The target, a Tir chaperone family protein from Nitratidesulfovibrio: MSIMRTTAEAIASAAGWKPPVPVGQPGDATGGRYLFRLDGGLDMELLSPDGRMCILRGKVGDLPADENAANALLAECARRAVARARTRGAVLTLEDGALVLFRQLSPEEAASPDEAPRKAGEFLNDLAWWRGRVQAQSAGGDRSGNGGGAGGYDARFAGMSATWLSGR

The starting design, a 71-residue minibinder: MSEIEKYEKFFDLLKRVYFYVMEKNGGSEDNLFDALKDPEVRRMFREASRKYDFSFLLEPFLEEIEEELEE

This is the structural model for those sequences.
């Protein structure tokens, strides 16, 4: 059983979610991944590029097209990233005009049935926090993005609980 | 350099340092604060901050970390 599958199953089991189904193929540029789709468009990816450690990754939001708005957003995100660096393990980055959050799990953490779910929950809390800040600032106080990108990507997970979000 | 380009370089710096730490440490329980306990990582941050002109953002933060480590 691959470390990526082991980690994904531990996360889903701890959350009370359905067994995860992988997306992509091992030959793809990503090497395959697991996608966890939660309410409000909160999507978390699980990858293992080296087959030993895992990476949790989630999209926070796109930069607005307006340059002044993008500058204001980036300035706020930079200050917040600095302020959070002391206590949070996830790192905000900018990829192709999108803000993306990621965090790694060491091989030991990824293999642990206790640590992997705990770190995924922390990551989901961080991801939700960042998405809320970015969406509010970019869109002038829009609703949480449940309708904006909520996909039927995998309707089999439509009933997935966001228990970690409610337990923060 | 425009303001938006400065912030793009700042976030690129965070990503590069994080992956650098991941490669060196195997990634166990590391966060950005743990990475910044390493004086070599702080030196890399300072050099990049000067090169791309965002020391105003990072230097107060790095000074706080160094003061805390001295305790």
């Amino acid at each position: 059983m691959s470390i990526m599958r082991t980690t994904a199953e531990a996360i889903a089991s701890a959350a009370g979610w359905k067994p995860p189904v992988p997306v992509g193929q091992p030959g793809d540029a990503t090497g395959g991944r697991y996608l966890f789709r939660l309410d409000g468009g909160l999507d978390m990816e699980l990858l293992s590029p080296d087959g030993r450690m895992c990476i949790l990754r989630g999209k926070v939001g796109d930069l607005p097209a307006d340059e002044n708005a993008a500058n204001a957003l980036l300035a706020e995100c930079a200050r917040r990233a600095v302020a959070r660096a002391r206590t949070r393990g996830a790192v905000l980055t900018l990829e192709d005009g999108a803000l993306v959050l990621f965090r790694q799990l060491s091989p030991e953490e990824a293999a642990s049935p206790d640590e992997a779910p705990r770190k995924a929950g922390e990551f989901l809390n961080d991801l939700a926090w960042w998405r809320g800040r970015v969406q509010a600032q970019s869109a002038g106080g829009d609703r949480s993005g449940n309708g904006g990108g909520a996909g039927g990507y995998d309707a089999r997970f439509a009933g997935m609980s966001a228990t970690w979000l409610s337990g923060r | 350099m425009s303001e938006i380009e400065k912030y793009e370089k700042f976030f690129d710096l965070l990503k590069r340092v994080y992956f650098y730490v991941m490669e060196k440490n195997g990634g166990s329980e590391d966060n950005l604060f743990d990475a910044l306990k390493d004086p070599e990582v702080r030196r890399m941050f300072r050099e990049a901050s000067r090169k791309y002109d965002f020391s105003f953002l990072l230097e107060p933060f790095l000074e706080e970390i160094e003061e805390e480590l001295e305790e």

The binder's first helix lies across a target helix (N71 to R86) and neighbouring strands (V91 to E95, F102 to Q104). Its second and fourth helices meet the target around A85 and R86. All structures and binding changes here are computational predictions, not observations. Each step mutates the baseline, the best design so far.

## Step 1

Q: Binder Y18 touches target V91 and Q104, hydrogen-bonding to the latter's backbone. True or false: Y18K changes binding very little.

A: False; predicted binding improves, and Y18K enters the baseline. Lysine keeps V91 and hydrogen-bonds to the target's G89 backbone, while binder L32 gains a backbone bond with target A85. A flexible donor may suit this edge better than a ring.

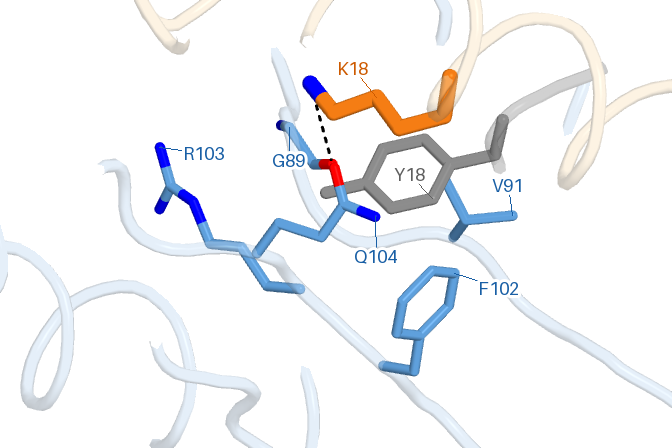
Y18K near target G89, V91 and Q104, with the old side chain gray, the new one orange and target residues blue. Here and below, any dashes link polar atoms that lie close in one sampled model; some don't hold up in repeat predictions, and the text doesn't count them.

## Step 2

Q: Binder G26 and G27 graze target S106, and L57 rests on target A78. What's the verdict on G26T/G27T/L57Y?

A: Unfavorable: weaker predicted binding. Neither threonine makes a lasting contact, and tyrosine moves to target R79. Lost loop flexibility or the larger ring could be responsible.

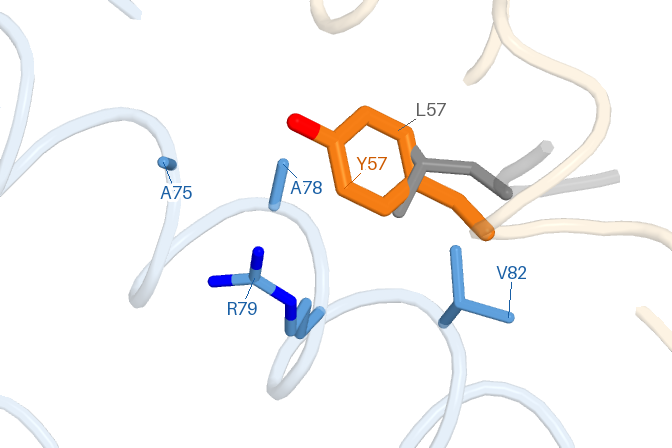
L57Y near target A78, R79 and V82.

## Step 3

Q: Binder Y7 lies against target L74, A75 and A78. Characterise the outcome of Y7R.

A: Predicted binding is severely impaired, with no reliable bound arrangement. This nonpolar patch probably needs a ring's broad face more than a flexible, charged chain.

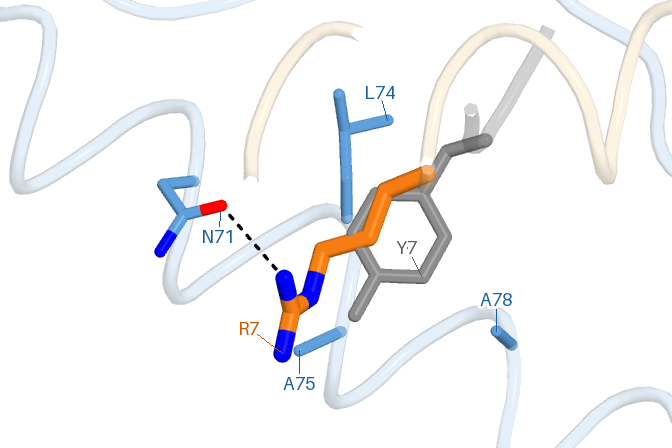
Y7R near target L74, A75 and A78.

## Step 4

Q: Binder F10 touches target A78 and V82, F19 touches target F102 and Q104, and L57 touches target A78. Does F10W/F19L/L57F improve complementarity?

A: No, predicted binding worsens greatly, and the binder's placement becomes uncertain. Two enlarged side chains may crowd target A78, though no mutation is tested alone.

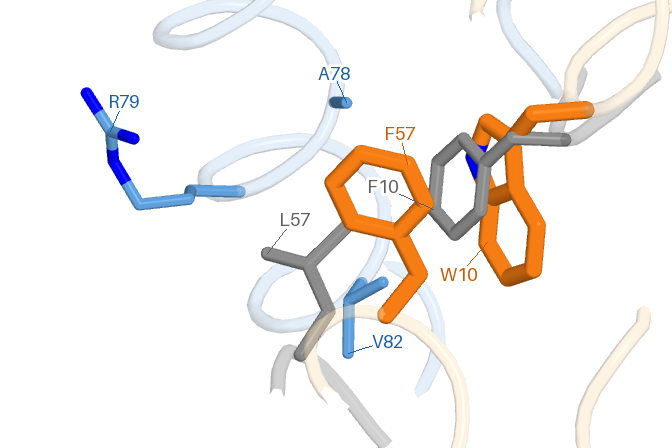
L57F and F10W near target A78, R79 and V82.

## Step 5

Q: Binder Y7 covers target L74, A75 and A78; F11 sits among target C77, A78, L92 and T93; and L32 holds target A85. True or false: Y7R/F11L/L32I changes binding very little.

A: False; predicted binding deteriorates sharply, leaving no dependable pose. Y7R does that alone, so we learn little about its companions.

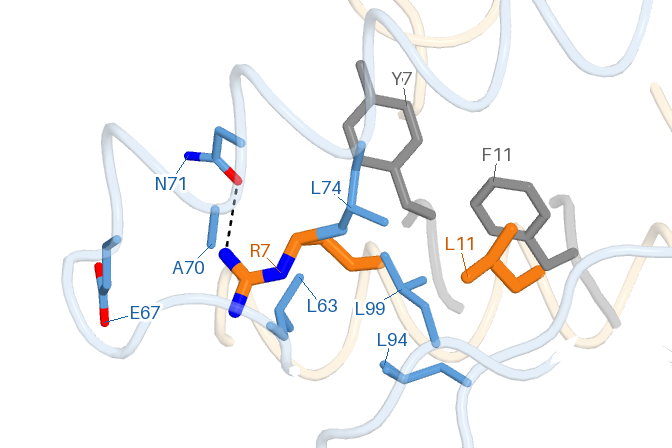
F11L and Y7R near target N71, L74 and L94.

## Step 6

Q: Binder F11 nestles between target helix and strand, E29 forms salt bridges with target R103 and K119, and F33 meets target A85 and R86. What's the verdict on F11I/E29L/F33I?

A: Unfavorable: much weaker predicted binding, with no convincing complex. Removing two rings and a charge plausibly costs both packing and electrostatic attraction.

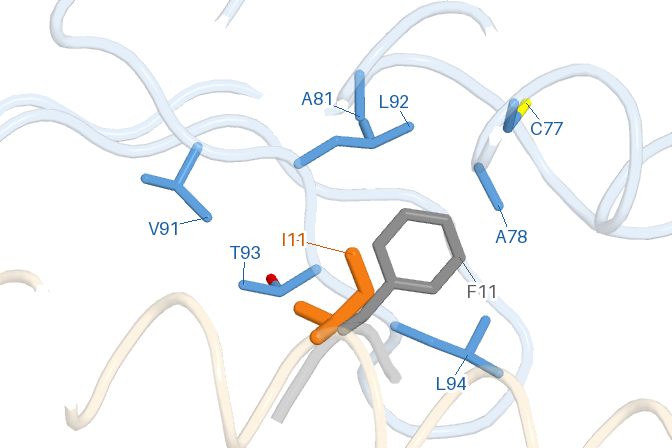
F11I near target C77, A78, L92 and T93.

## Step 7

Q: Binder E8 touches target L94, M22 touches target Q104 and S106, and D30 brushes target G89. Characterise the outcome of E8Q/M22F/D30E.

A: Predicted binding improves, and all three carry forward. Q8 adds a hydrogen bond to the target's L94 backbone, F22 extends to target M53 and L105, and E30 has no stable partner. The amide donor and broader ring are both plausible contributors.

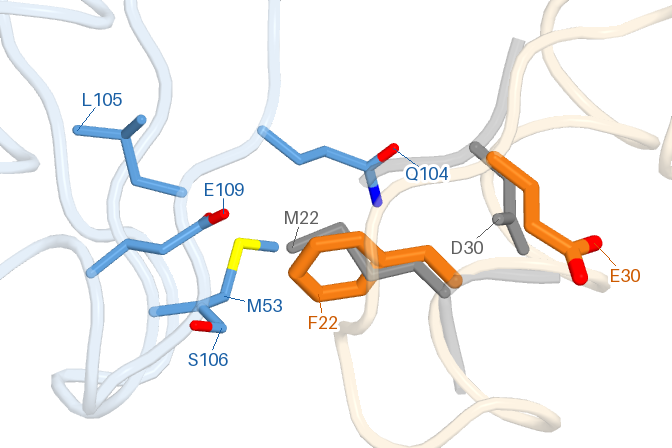
M22F and D30E near target M53, Q104, L105 and S106.

## Step 8

Q: Binder F11 contacts target C77, A78 and L92 to L94, while L32 and F33 bond to the target's A85 backbone. Does F11E/L32I/F33I improve complementarity?

A: No, predicted binding worsens drastically, and no pose is trustworthy. Burying a charge in a greasy pocket is probably costly, and isoleucines, branched near the backbone, may also disturb the second helix.

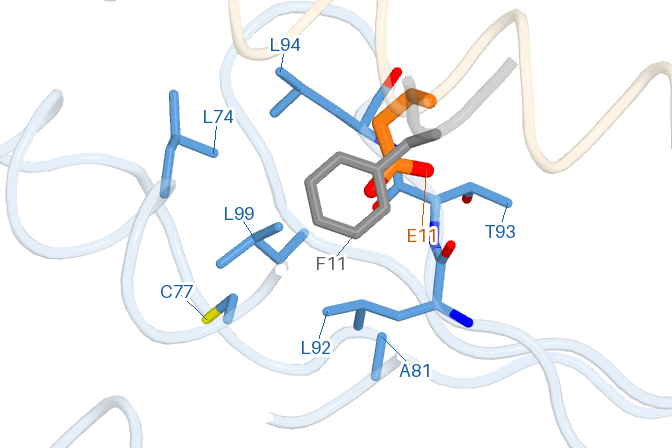
F11E near target C77, L92 and L94, with the variant laid onto the earlier design's pose.

## Step 9

Q: Binder K15 lies on target T93 and F102, and E29 pairs with target R103. True or false: K15E/E29L changes binding very little.

A: False; predicted binding deteriorates. E15 keeps its packing but sits near negative target E95, and L29 only skims R103. Poorer charge matching is the likely cause.

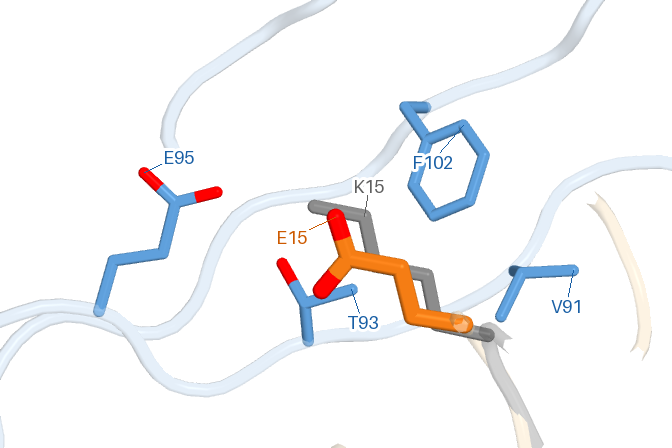
K15E near target T93, E95 and F102.

## Step 10

Q: Binder Q8 bonds to the target's L94 backbone, and F11 occupies the adjoining pocket. What's the verdict on Q8E/F11W?

A: Unfavorable: far weaker predicted binding, without a credible placement. Earlier baselines dock with E8, so suspicion falls on tryptophan being too large.

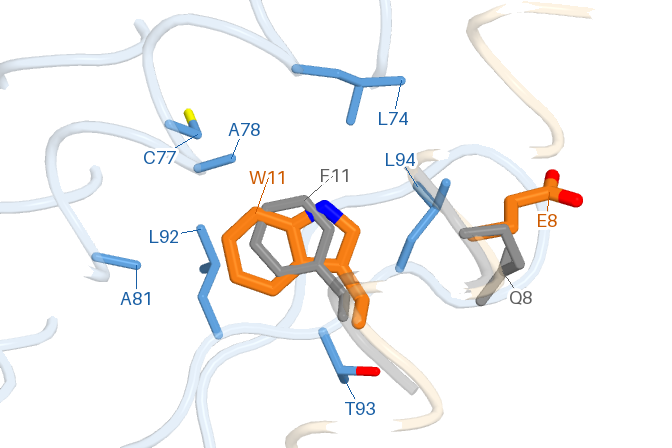
F11W and Q8E near target C77, L92 and L94.

## Step 11

Q: Binder K18 touches target V91, and L32 packs against and hydrogen-bonds to target A85. Characterise the outcome of K18Y/L32F.

A: Predicted binding is impaired. Y18 bonds to the target backbone at G89 and Q104 and adds packing, while F32 loses the A85 bond. That loss may matter, and step 1 also favors lysine despite tyrosine's wider contacts.

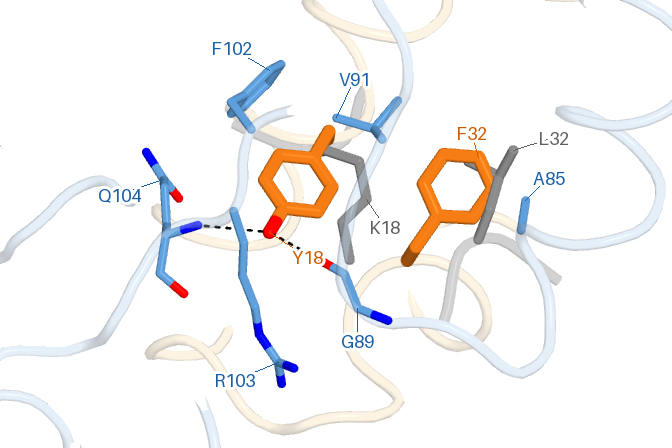
K18Y and L32F near target A85, G89, V91 and Q104.

## Step 12

Q: Binder I4 rests on target L74, and L58 grazes target V82. Does I4R/L58E improve complementarity?

A: Yes, predicted binding improves, and both join the baseline. R4 reaches target L63 and E58 meets target R79, although binder F33 loses its backbone bond with target A85. Charge matching may help, since R4 is near target E67 and E58 faces an arginine.

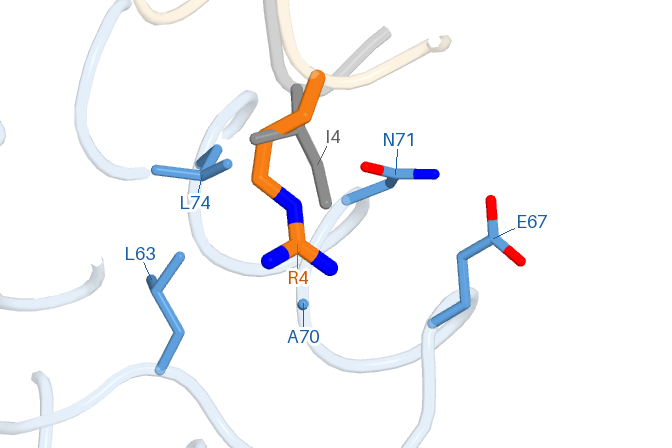
I4R near target L63, E67 and L74.

## Step 13

Q: Binder E3 touches target N71; Y7 touches target N71, L74 and A75; and F19 touches target I55, F102 and Q104. True or false: E3Q/Y7F/F19M changes binding very little.

A: False; predicted binding deteriorates. F7 keeps tyrosine's partners, but Q3 and M19 retain only glancing contacts. Looser packing may contribute, though the missing hydroxyl cannot be excluded.

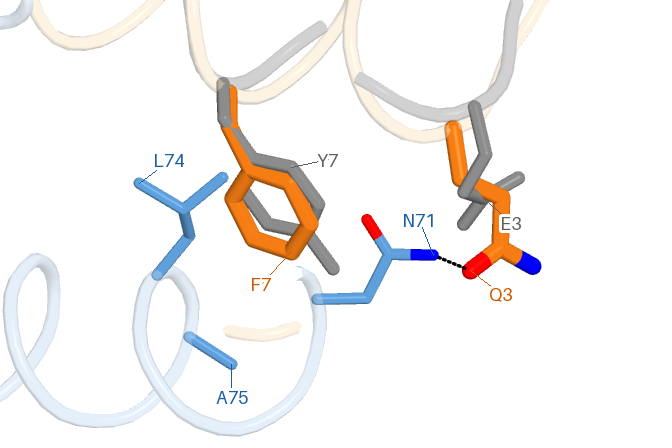
Y7F and E3Q near target N71, L74 and A75.

## Step 14

Q: Binder S28 and D53 have no regular target partners, and F61 touches target V82. What's the verdict on S28H/D53G/F61L?

A: Indifferent: no real predicted change, so the baseline stays. L61 shifts to target A85, and H28 and G53 remain unengaged. Gains and losses elsewhere may balance.

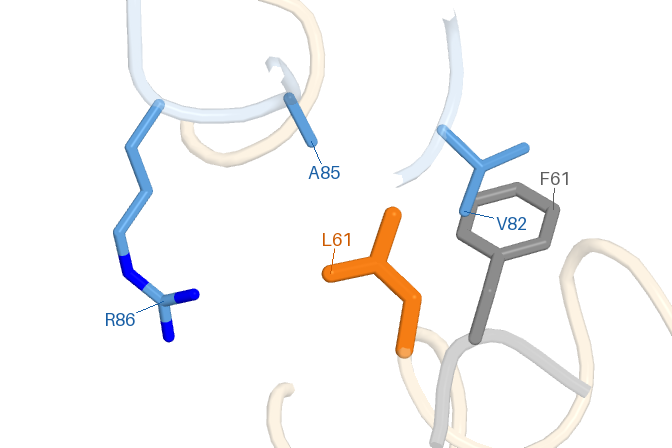
F61L near target V82, A85 and R86.

## Step 15

Q: Binder F33 lies on target V82 and R86, and L57 on target A78. Characterise the outcome of F33L/L57Y.

A: Predicted binding is heavily impaired. L33 keeps only R86, Y57 makes faint contacts, and binder F56 and E58 lose target R79. As step 2 also includes L57Y, tyrosine may displace this loop, but F33L could share the blame.

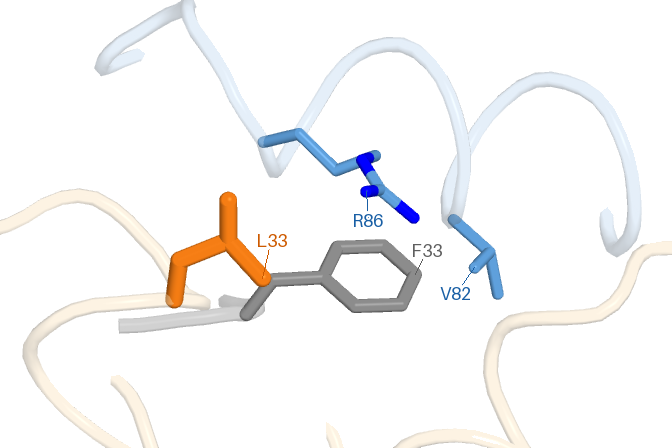
F33L near target V82 and R86.

## Step 16

Q: Binder L14 skims target A81, V91 and L92; F19 touches target I55, F102 and Q104; and E68 has no consistent partner. Does L14M/F19V/E68D improve complementarity?

A: Yes, predicted binding improves, and all three are kept. M14 remains loosely engaged, V19 retains only F102, D68 stays free, and binder E29 gains packing against target R103. These contacts do not clearly explain the gain.

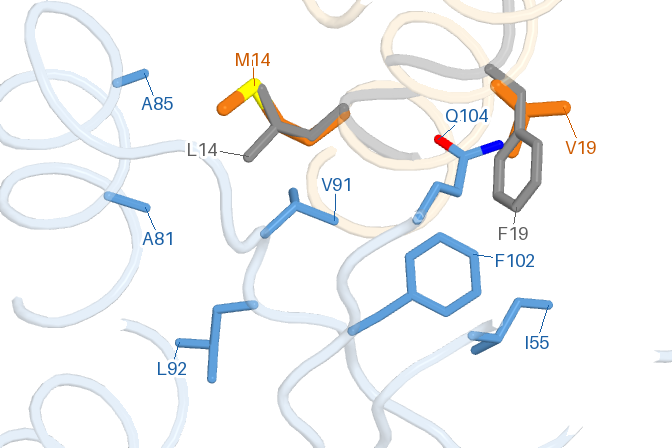
F19V and L14M near target A81, V91 and F102.

## Step 17

Q: Binder L32 holds target A85 through side chain and backbone, while L13 and F45 make no lasting target contact. True or false: L13T/L32V/F45M changes binding very little.

A: False; predicted binding deteriorates greatly. V32 slides to target T87 and R88, and binder K15 loses its salt bridge with target E95. Valine may misalign the second helix, or T13 and M45, still without target contacts, may unsettle the fold.

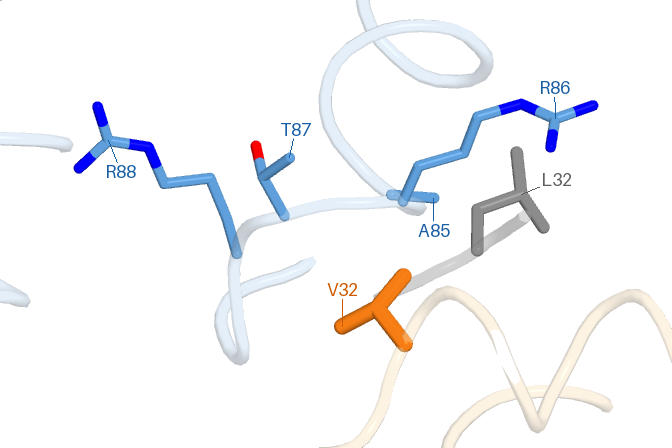
L32V near target A85 to R88, with the old binder laid onto the new pose.

## What the target wants

The best design comes from step 16 and is predicted to bind far better than the start. It carries I4R/E8Q/L14M/Y18K/F19V/M22F/D30E/L58E/E68D.

Its sequence: MSEREKYQKFFDLMKRVKVYVFEKNGGSEENLFDALKDPEVRRMFREASRKYDFSFLEEPFLEEIEEDLEE

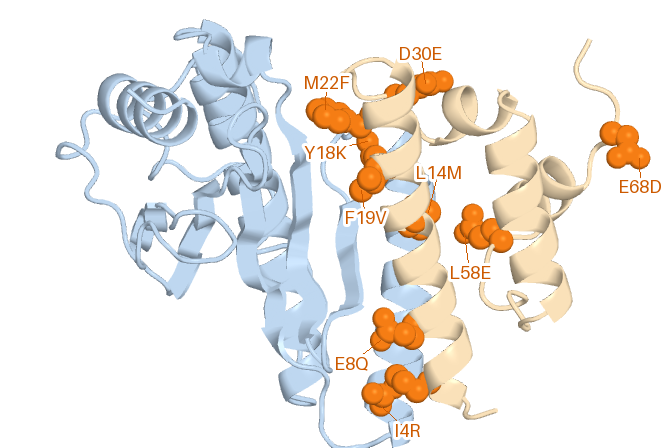
The final complex, with the target pale blue, the binder pale orange and side chains that differ from the start as orange spheres.

The predictions favor an aromatic core on the binder's first helix: Y7 against target L74 and A75, F10 over target A78 and V82, and F11 between target helix and strand. Binder F22 extends the packing to target M53 and L105, while a small valine suffices at 19. Binder L32 and F33 hold target A85 and R86, and L57 fits against target A78.

Around that core, they favor binder hydrogen-bond donors Q8 and K18 facing target backbone, and complementary charges: binder R4, K15, E29 and E58 opposite target E67, E95, R103 and R79, respectively.

They most clearly disfavor arginine at binder position 7. Every variant replacing F11, L32 or F33, enlarging L57 or removing the charge at 29 also fares worse, but those mutations come in groups, so their individual costs remain inferences.